Q: An arginine on a loop of dihydrofolate reductase stands out at this site, near an exposed phenylalanine and several acidic residues. What are the sequences?

The target: MSIALIYARSRNYCIGVDGDLPWRLPAEFAFFKQTTLGSAVIMGRKSYEDHNSELPDRLNIVVTRQPDYTPVPGVRVADSLVAALALARDQGKPVFVIGGVGLFREAMPLADTVFETIVEADIEGDTFVDAFDFSGWGSERVLQHDVDAKHRYAFTAYRHSRPTSHSSKSR

The starting nanobody: QVQLQESGGGLVQPGGSLRLSCAASGSSIILYRMGWYRQAPGKQRELVAAISRSGSTRYADSVKGRFTISRDNAKNTVYLQMNSLKPEDTAVYYCTAYKTYEPDEYWGQGTQVTVSS

Predicted complex (target, then binder):
């Protein structure tokens, strides 16, 4: 089972303001959708509440300890990242952790891949992702988009792959 | 798929007020982040105000303190209260809706606001 993080951040690591994204970038949303289709998407309660909907054609899992939390129909609830990962495994789904900050921190040690979009802006916001250390990882640019009529900011998406060791399976 | 129809535009004197309405159909706005954009002749469209699903608001600097966006989910309607209007506010005003993580964005046909003496 593969485990990935996916997020978009500004140059100054902002990922949110007032419970919303600090930008509207349709091509970045298209990249997100295309990358996560057919997977399990795992999110914290606050991140789910950014959209309060089932993302189509993906197994949606909200992680919360809040008892009797009732998201919209089709969205599953797990009381921990471990429980969410077990649910995704039982359904044969690769995993994308899509936020928030706490789940990114918790999932980072388990991730084999990180999809990081860097938006070419400095954003005054209230929610920031950690500056994760990708030293020793393989990094590949997978999308670049310039400013245009629908995109106030340029952005570049990277796929960071944890060093693959074929000997790691011998452990 | 949501459809949006603006109303409430018109001609108003400087210092006056208008209230724009955006009636939604086809889907409930509770699923959407909503906004108002405007476009003056020969200019690019610009964000005027946005309101999240939870009711958090943002405003362009040029309208802050004069304009108020609000939503009434029960009526499936978004409002823009525009006070202390200036000639520089003359534009076509568009209501917009989108969901986070979806590239699609929905727009109304626009309503003309003209501020002149």
């Amino acid at each position: 089972m593969s485990i990935a993080l996916i997020y978009a951040r500004s140059r100054n690591y902002c990922i949110g303001v007032d419970g919303d994204l600090p930008w509207r970038l349709p091509a970045e949303f298209a990249f997100f959708k295309q990358t996560t289709l057919g997977s399990a998407v795992i999110m914290g309660r606050k991140s789910y509440e950014d959209h309060n909907s089932e993302l189509p054609d993906r197994l949606n899992i909200v992680v919360t300890r809040q008892p009797d939390y009732t998201p919209v129909p089709g969205v599953r609830v797990a009381d921990s990242l471990v429980a969410a990962l077990a649910l995704a495994r039982d359904q044969g789904k690769p995993v994308f952790v899509i936020g928030g900050v706490g789940l990114f921190r918790e999932a980072m040690p388990l991730a084999d891949t990180v999809f990081e979009t860097i938006v070419e802006a400095d954003i005054e916001g209230d929610t920031f992702v950690d500056a994760f250390d990708f030293s020793g990882w393989g990094s590949e640019r997978v999308l670049q988009h310039d400013v245009d009529a629908k995109h106030r900011y340029a952005f570049t998406a990277y796929r960071h792959s944890r060093p693959t060791s074929h000997s790691s399976k011998s452990r | 798929q949501v459809q949006l129809q603006e109303s409430g535009g018109g001609l108003v004197q400087p210092g006056g007020s208008l209230r724009l309405s955006c009636a939604a159909s086809g889907s409930s706005i509770i699923l959407y982040r909503m906004g108002w954009y405007r476009q003056a002749p020969g200019k690019q469209r610009e964000l005027v105000a946005a309101i999240s699903r939870s009711g958090s608001t943002r405003y362009a600097d040029s309208v802050k303190g004069r304009f108020t966006i609000s939503r009434d989910n029960a009526k499936n309607t978004v409002y823009l209260q525009m006070n202390s209007l200036k000639p520089e506010d003359t534009a076509v005003y568009y209501c917009t809706a989108y969901k986070t993580y979806e590239p699609d964005e929905y727009w109304g046909q626009g309503t003309q606001v003209t501020v002149s003496s």

A: That arginine is target R24, paired with binder E105. Binder R33 pairs with target D20, while Y98 and Y101 in CDR3 meet target F29 and F32, respectively. Numbering is sequential along each chain, not an antibody scheme. All structures and changes in binding here are computed, and none is confirmed by measurement.

Q: What do S56G in CDR2 and Y98K and D104E in CDR3 do?

A: They are expected to hurt. Y98 loses the ring that lies against target R24 and F29, but the candidate has no reliable placement, so the cause is uncertain.

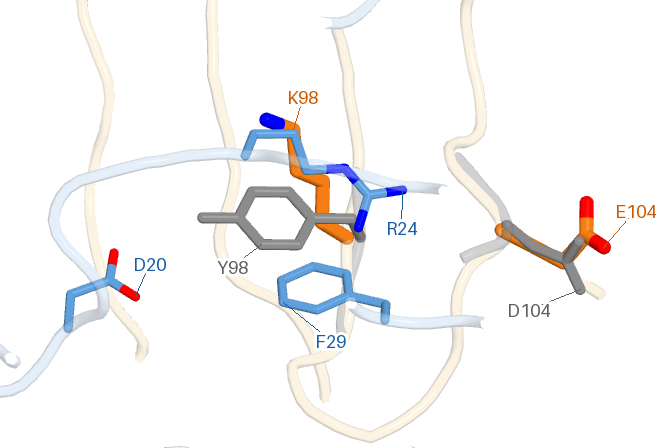
Y98K and D104E overlaid on the earlier pose near target D20, R24 and F29, with old side chains gray, new ones orange and target residues blue. Throughout, dashed lines are the polar contacts of just the one model drawn; the text counts only contacts that most of the models share.

Q: And T57I, Y98S, P103V and E105R?

A: This candidate scores far below the start. Its placement is unclear, though E105R plausibly turns attraction to target R24 into repulsion, and P103V replaces the proline resting on target F29 and A30.

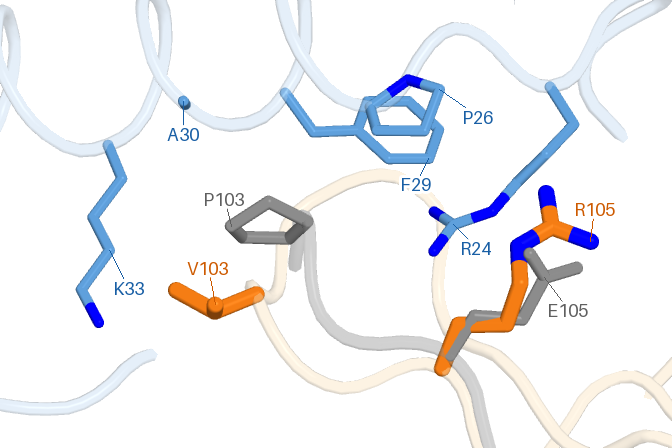
P103V and E105R overlaid on the earlier pose near target R24, F29 and A30.

Q: What about I30R and L31F in CDR1, with T100S?

A: Predicted binding is about level, so the start stays. F31 reaches target V72, and S100 trades contact with target L21 for a hydrogen bond to the target H51 backbone, without net gain.

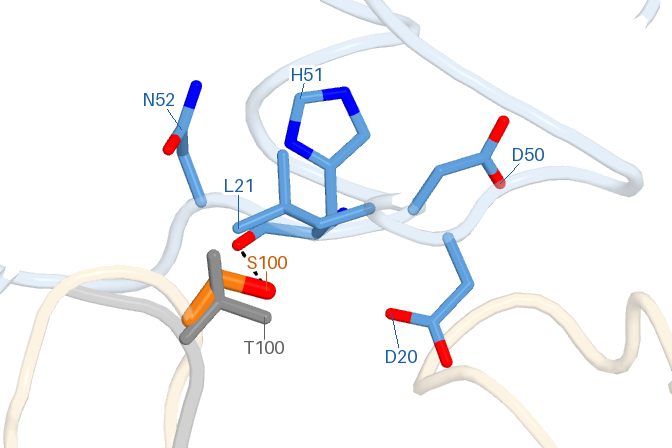
T100S near target L21 and H51.

Q: Suppose L31F comes with R53P, S56T and K99R.

A: That is expected to help, and all four carry forward into the running best. Binder K99 only grazes the target, whereas R99 forms a salt bridge and a backbone hydrogen bond with target E54, probably through its broader charged head. F31 meets target E54 and V72. P53 gives up the arginine's hydrogen bond to target H51, and no substitution can be credited alone.

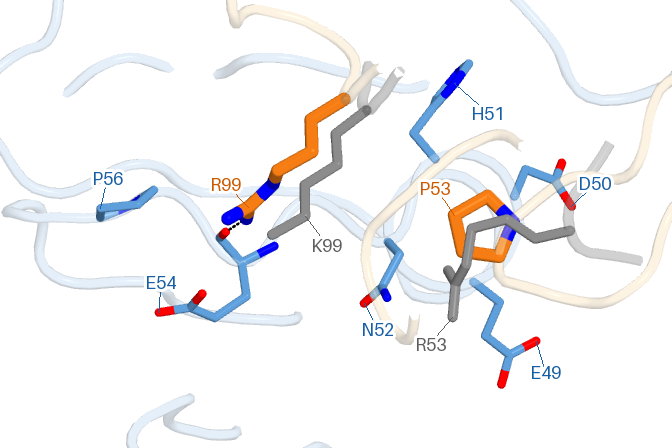
R53P and K99R near target H51, N52 and E54.

Q: From there, I30R, F31A and T56N?

A: The candidate scores above the running best and replaces it. R30 reaches the target N52 backbone, and binder R33 bonds to the target D50 backbone. R99 swaps its salt bridge for a hydrogen bond to target S53. These polar gains may offset losing the F31 ring.

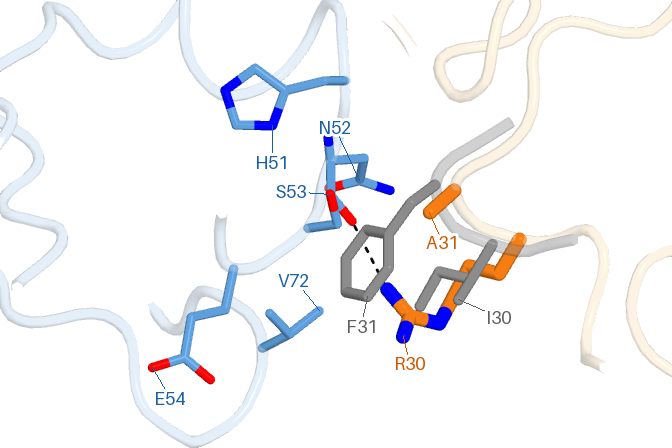
F31A and I30R near target N52, E54 and V72.

Q: How do R30S, A31L and Y98D fare?

A: They score below the running best. D98 gains a salt bridge with target R24 but leaves target F29, and the short S30 cannot reach target N52. Complementing one charge apparently does not repay the losses.

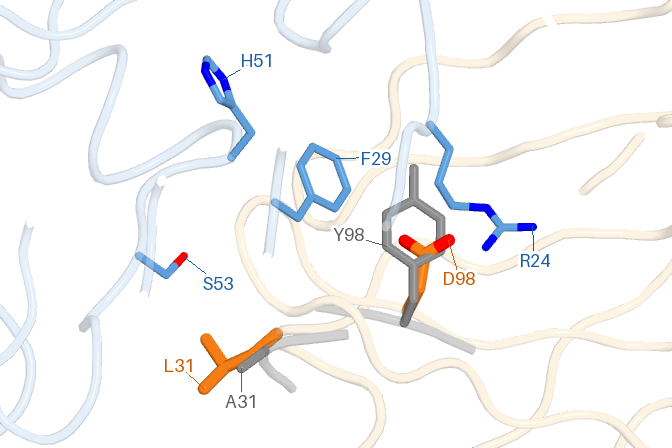
Y98D and A31L near target R24, F29 and S53.

Q: And R30S with R58K, E102A and P103D?

A: These are expected to hurt badly, and no dependable pose emerges. E102A removes a salt bridge with target K33, while P103D puts a charge where proline meets nonpolar target P26 and A30.

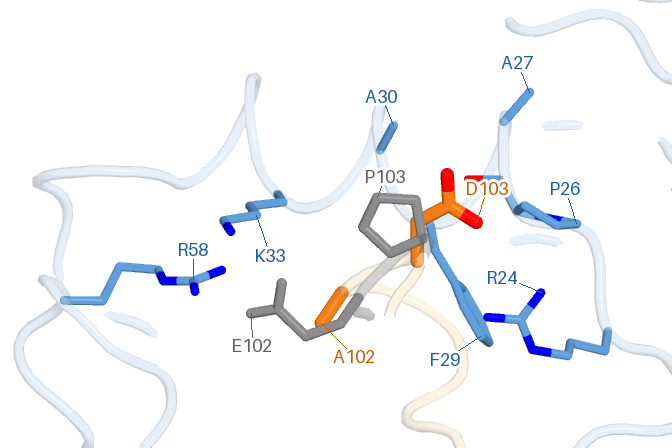
E102A and P103D overlaid on the earlier pose near target P26, A30 and K33.

Q: What happens with P53N and S54P in CDR2, plus Y101P?

A: The candidate scores far below the running best. The binder shifts, N53 lacks the proline's contact with target H51, and P101 keeps target F29 and F32 but loses L55. The new prolines may also constrain their loops unfavorably.

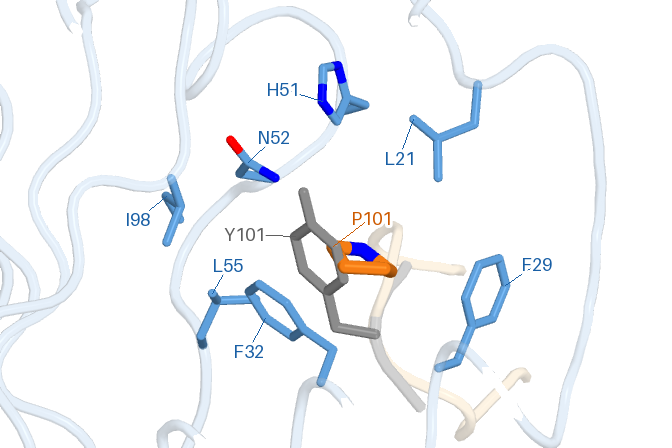
Y101P near target F29, F32 and L55.

Q: Take S54K, R58K, R99Y and P103F.

A: Together they are expected to hurt severely. The binding mode is unresolved, but R99Y removes the side chain bonded to target S53 and E54, and phenylalanine may crowd the space binder P103 fills.

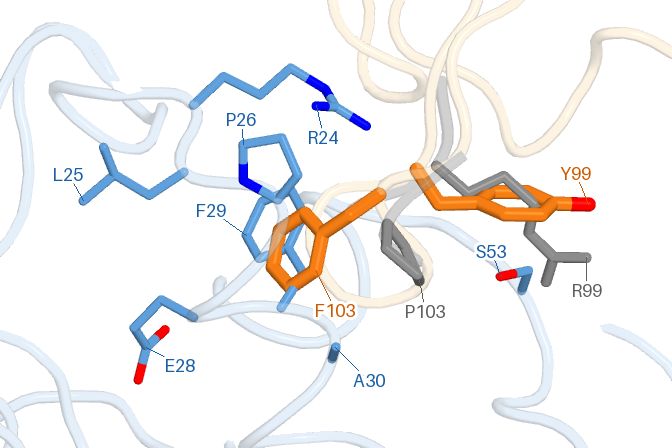
P103F and R99Y overlaid on the earlier pose near target P26, A30 and S53.

Q: What of R30P, R99H, Y101W and E102D?

A: They score far below the running best. P30 loses target N52, H99 only brushes target S53, and the shorter D102 misses target K33. W101 finds target H51 and I98 but leaves F29 and L55, so a larger ring is not necessarily a better fit.

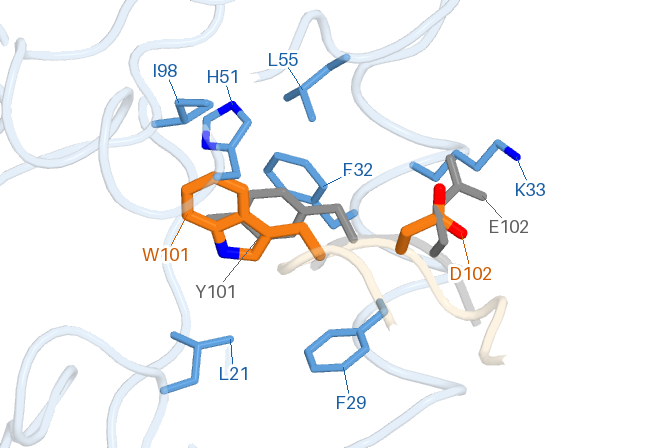
Y101W and E102D near target F29, F32 and K33.

Q: And R33N, R58F and Y101V?

A: This set is expected to hurt greatly, with no trustworthy placement. Neutral asparagine cannot replace R33's salt bridges to target D20 and D50, and valine probably cannot span the surface Y101 covers.

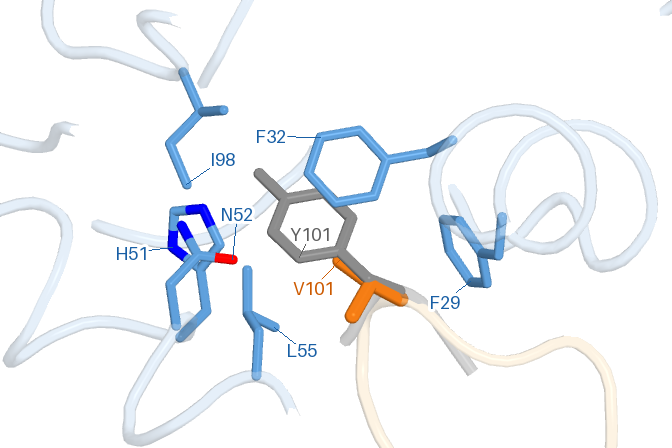
Y101V near target F29, F32 and L55.

Q: How about Y98M, R99Y and Y101N, all in CDR3?

A: The candidate lands far below the running best. Its pose is uncertain, but it removes both rings contacting target F29 and puts a small polar group by that hydrophobic patch.

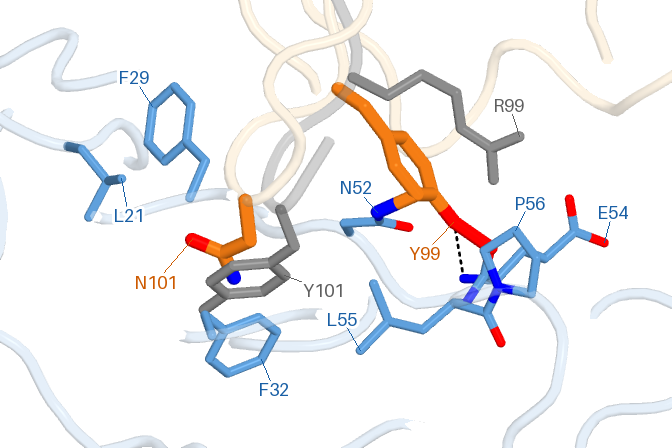
Y101N and R99Y near target F29, F32 and E54.

Q: What comes of R33K, Y98W, T100L and Y101H?

A: They are expected to hurt substantially. K33 on the binder keeps the salt bridge to target D20 but not D50, and H101 bonds to target N52 while leaving F29. W98 preserves the tyrosine's contacts and L100 meets target L21 and H51, evidently without compensating.

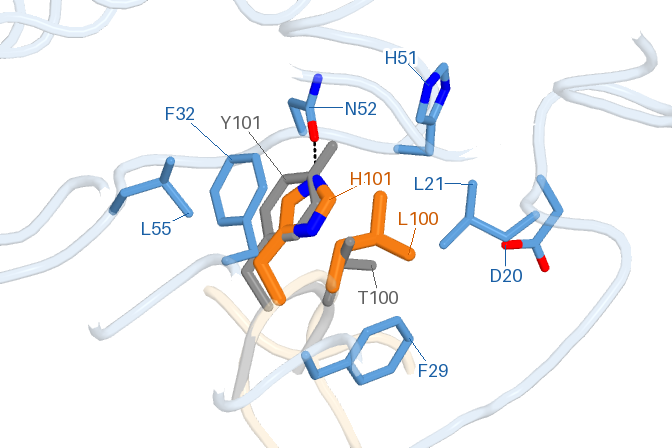
Y101H and T100L near target L21, F29 and N52.

Q: And R58Y, Y98W and E105R?

A: This candidate scores below the running best. In a shifted pose, binder Y58 bonds to target D50 and W98 to target D20. However, R105 sits close to target R24, and repulsion may contribute to the drop.

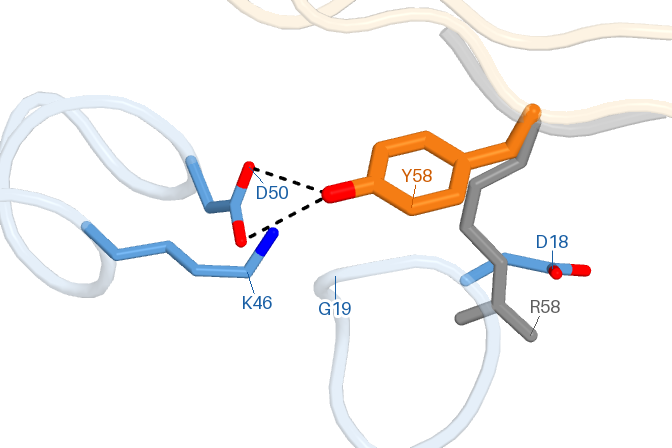
R58Y near target D18, G19 and D50, with the old binder overlaid on the new pose.

Q: What do R30N, N56G, Y98R and R99A give?

A: They are expected to hurt markedly. R30 and R99, which bond to the target's N52 to E54 stretch, both disappear. Without a credible pose, Y98R's own effect is unreadable.

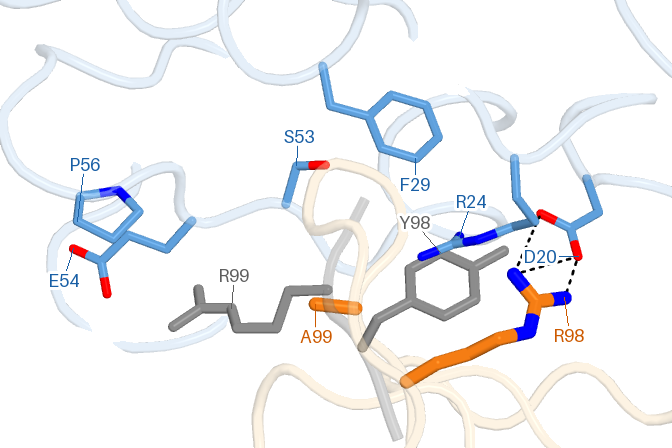
Y98R and R99A near target R24, F29 and E54.

Q: Consider R33T, R58K and Y101I.

A: These score far below the running best and cannot be placed with confidence. Binder position 33 again loses its charge beside target D20 and D50, and isoleucine, though hydrophobic, lacks tyrosine's flat face.

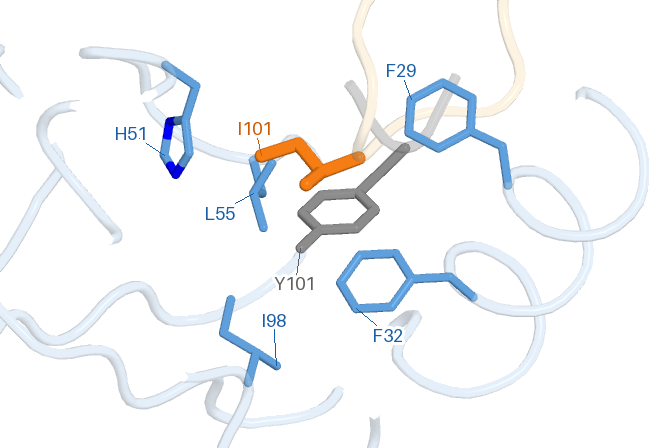
Y101I near target F29, F32 and L55.

Q: And R30L, N56K and Y101M?

A: The combination is expected to hurt considerably. L30 has no side-chain donor for target N52, and K56 only skims target D18. M101 retains target F32 but loses F29 and L55, suggesting that a flexible chain substitutes poorly for the ring.

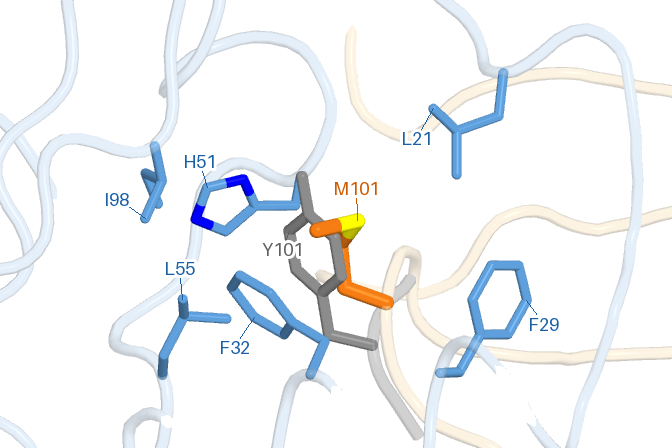
Y101M near target F29, F32 and L55.

Q: What about A31F, Y98R and T100S?

A: They are expected to help, making a new running best. The binder shifts, and F31 nestles among target Y48, E49, S53 and V72, which alanine hardly engages. S100 leaves target F29 to hydrogen-bond with H51. R98 forms a salt bridge with target D20, despite lying near positive R24. Each of these residues also appears in a level or losing candidate, so context seems to matter.

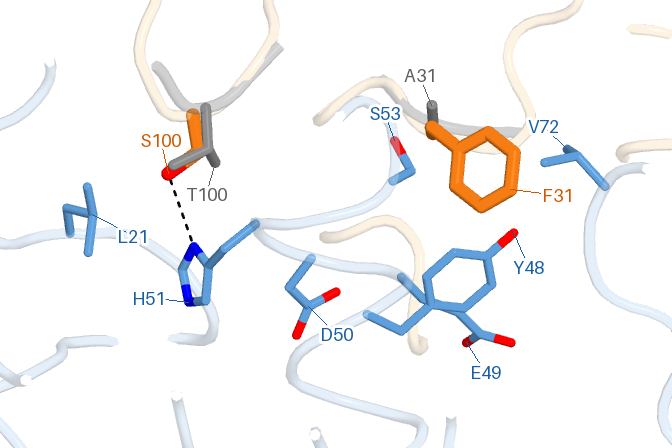
T100S and A31F near target Y48, H51 and V72, with the old binder overlaid on the new pose.

Q: Which design is best overall?

A: That last candidate, which scores far above the start and has a confidently modelled interface. It carries I30R, L31F, R53P, S56N, Y98R, K99R and T100S.

Its sequence: QVQLQESGGGLVQPGGSLRLSCAASGSSIRFYRMGWYRQAPGKQRELVAAISPSGNTRYADSVKGRFTISRDNAKNTVYLQMNSLKPEDTAVYYCTARRSYEPDEYWGQGTQVTVSS

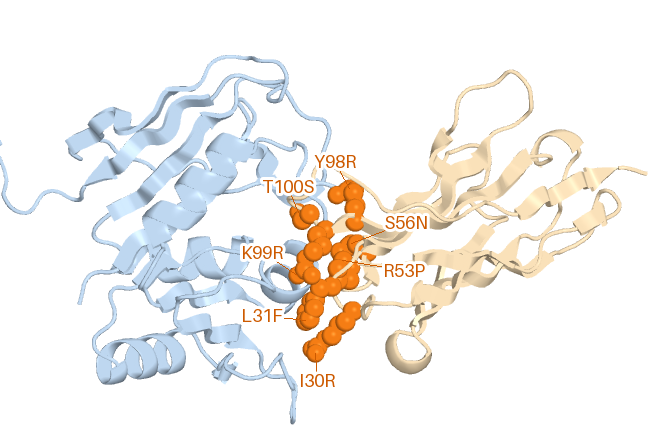
The final complex, with the target pale blue, the binder pale orange and side chains that differ from the start as orange spheres.

Q: So what does this target want from a binder?

A: The predictions favor arginines facing its acidic residues: binder R33 and R98 at target D20, binder R58 at D18, and binder R99 at E54. They favor tyrosine at binder 101 against target L21, F29 and H51, and, in the final pose, phenylalanine at 31 by target Y48 and V72. Binder R30 reaches the target backbone, while small polar S52, S54 and S100 bond to target D50 or H51.

They disfavor replacing binder R33, Y101, E102 or P103, giving up arginine at 30 or 99, and putting a positive charge at 105 beside target R24. Since substitutions always come in groups, these preferences are inferences.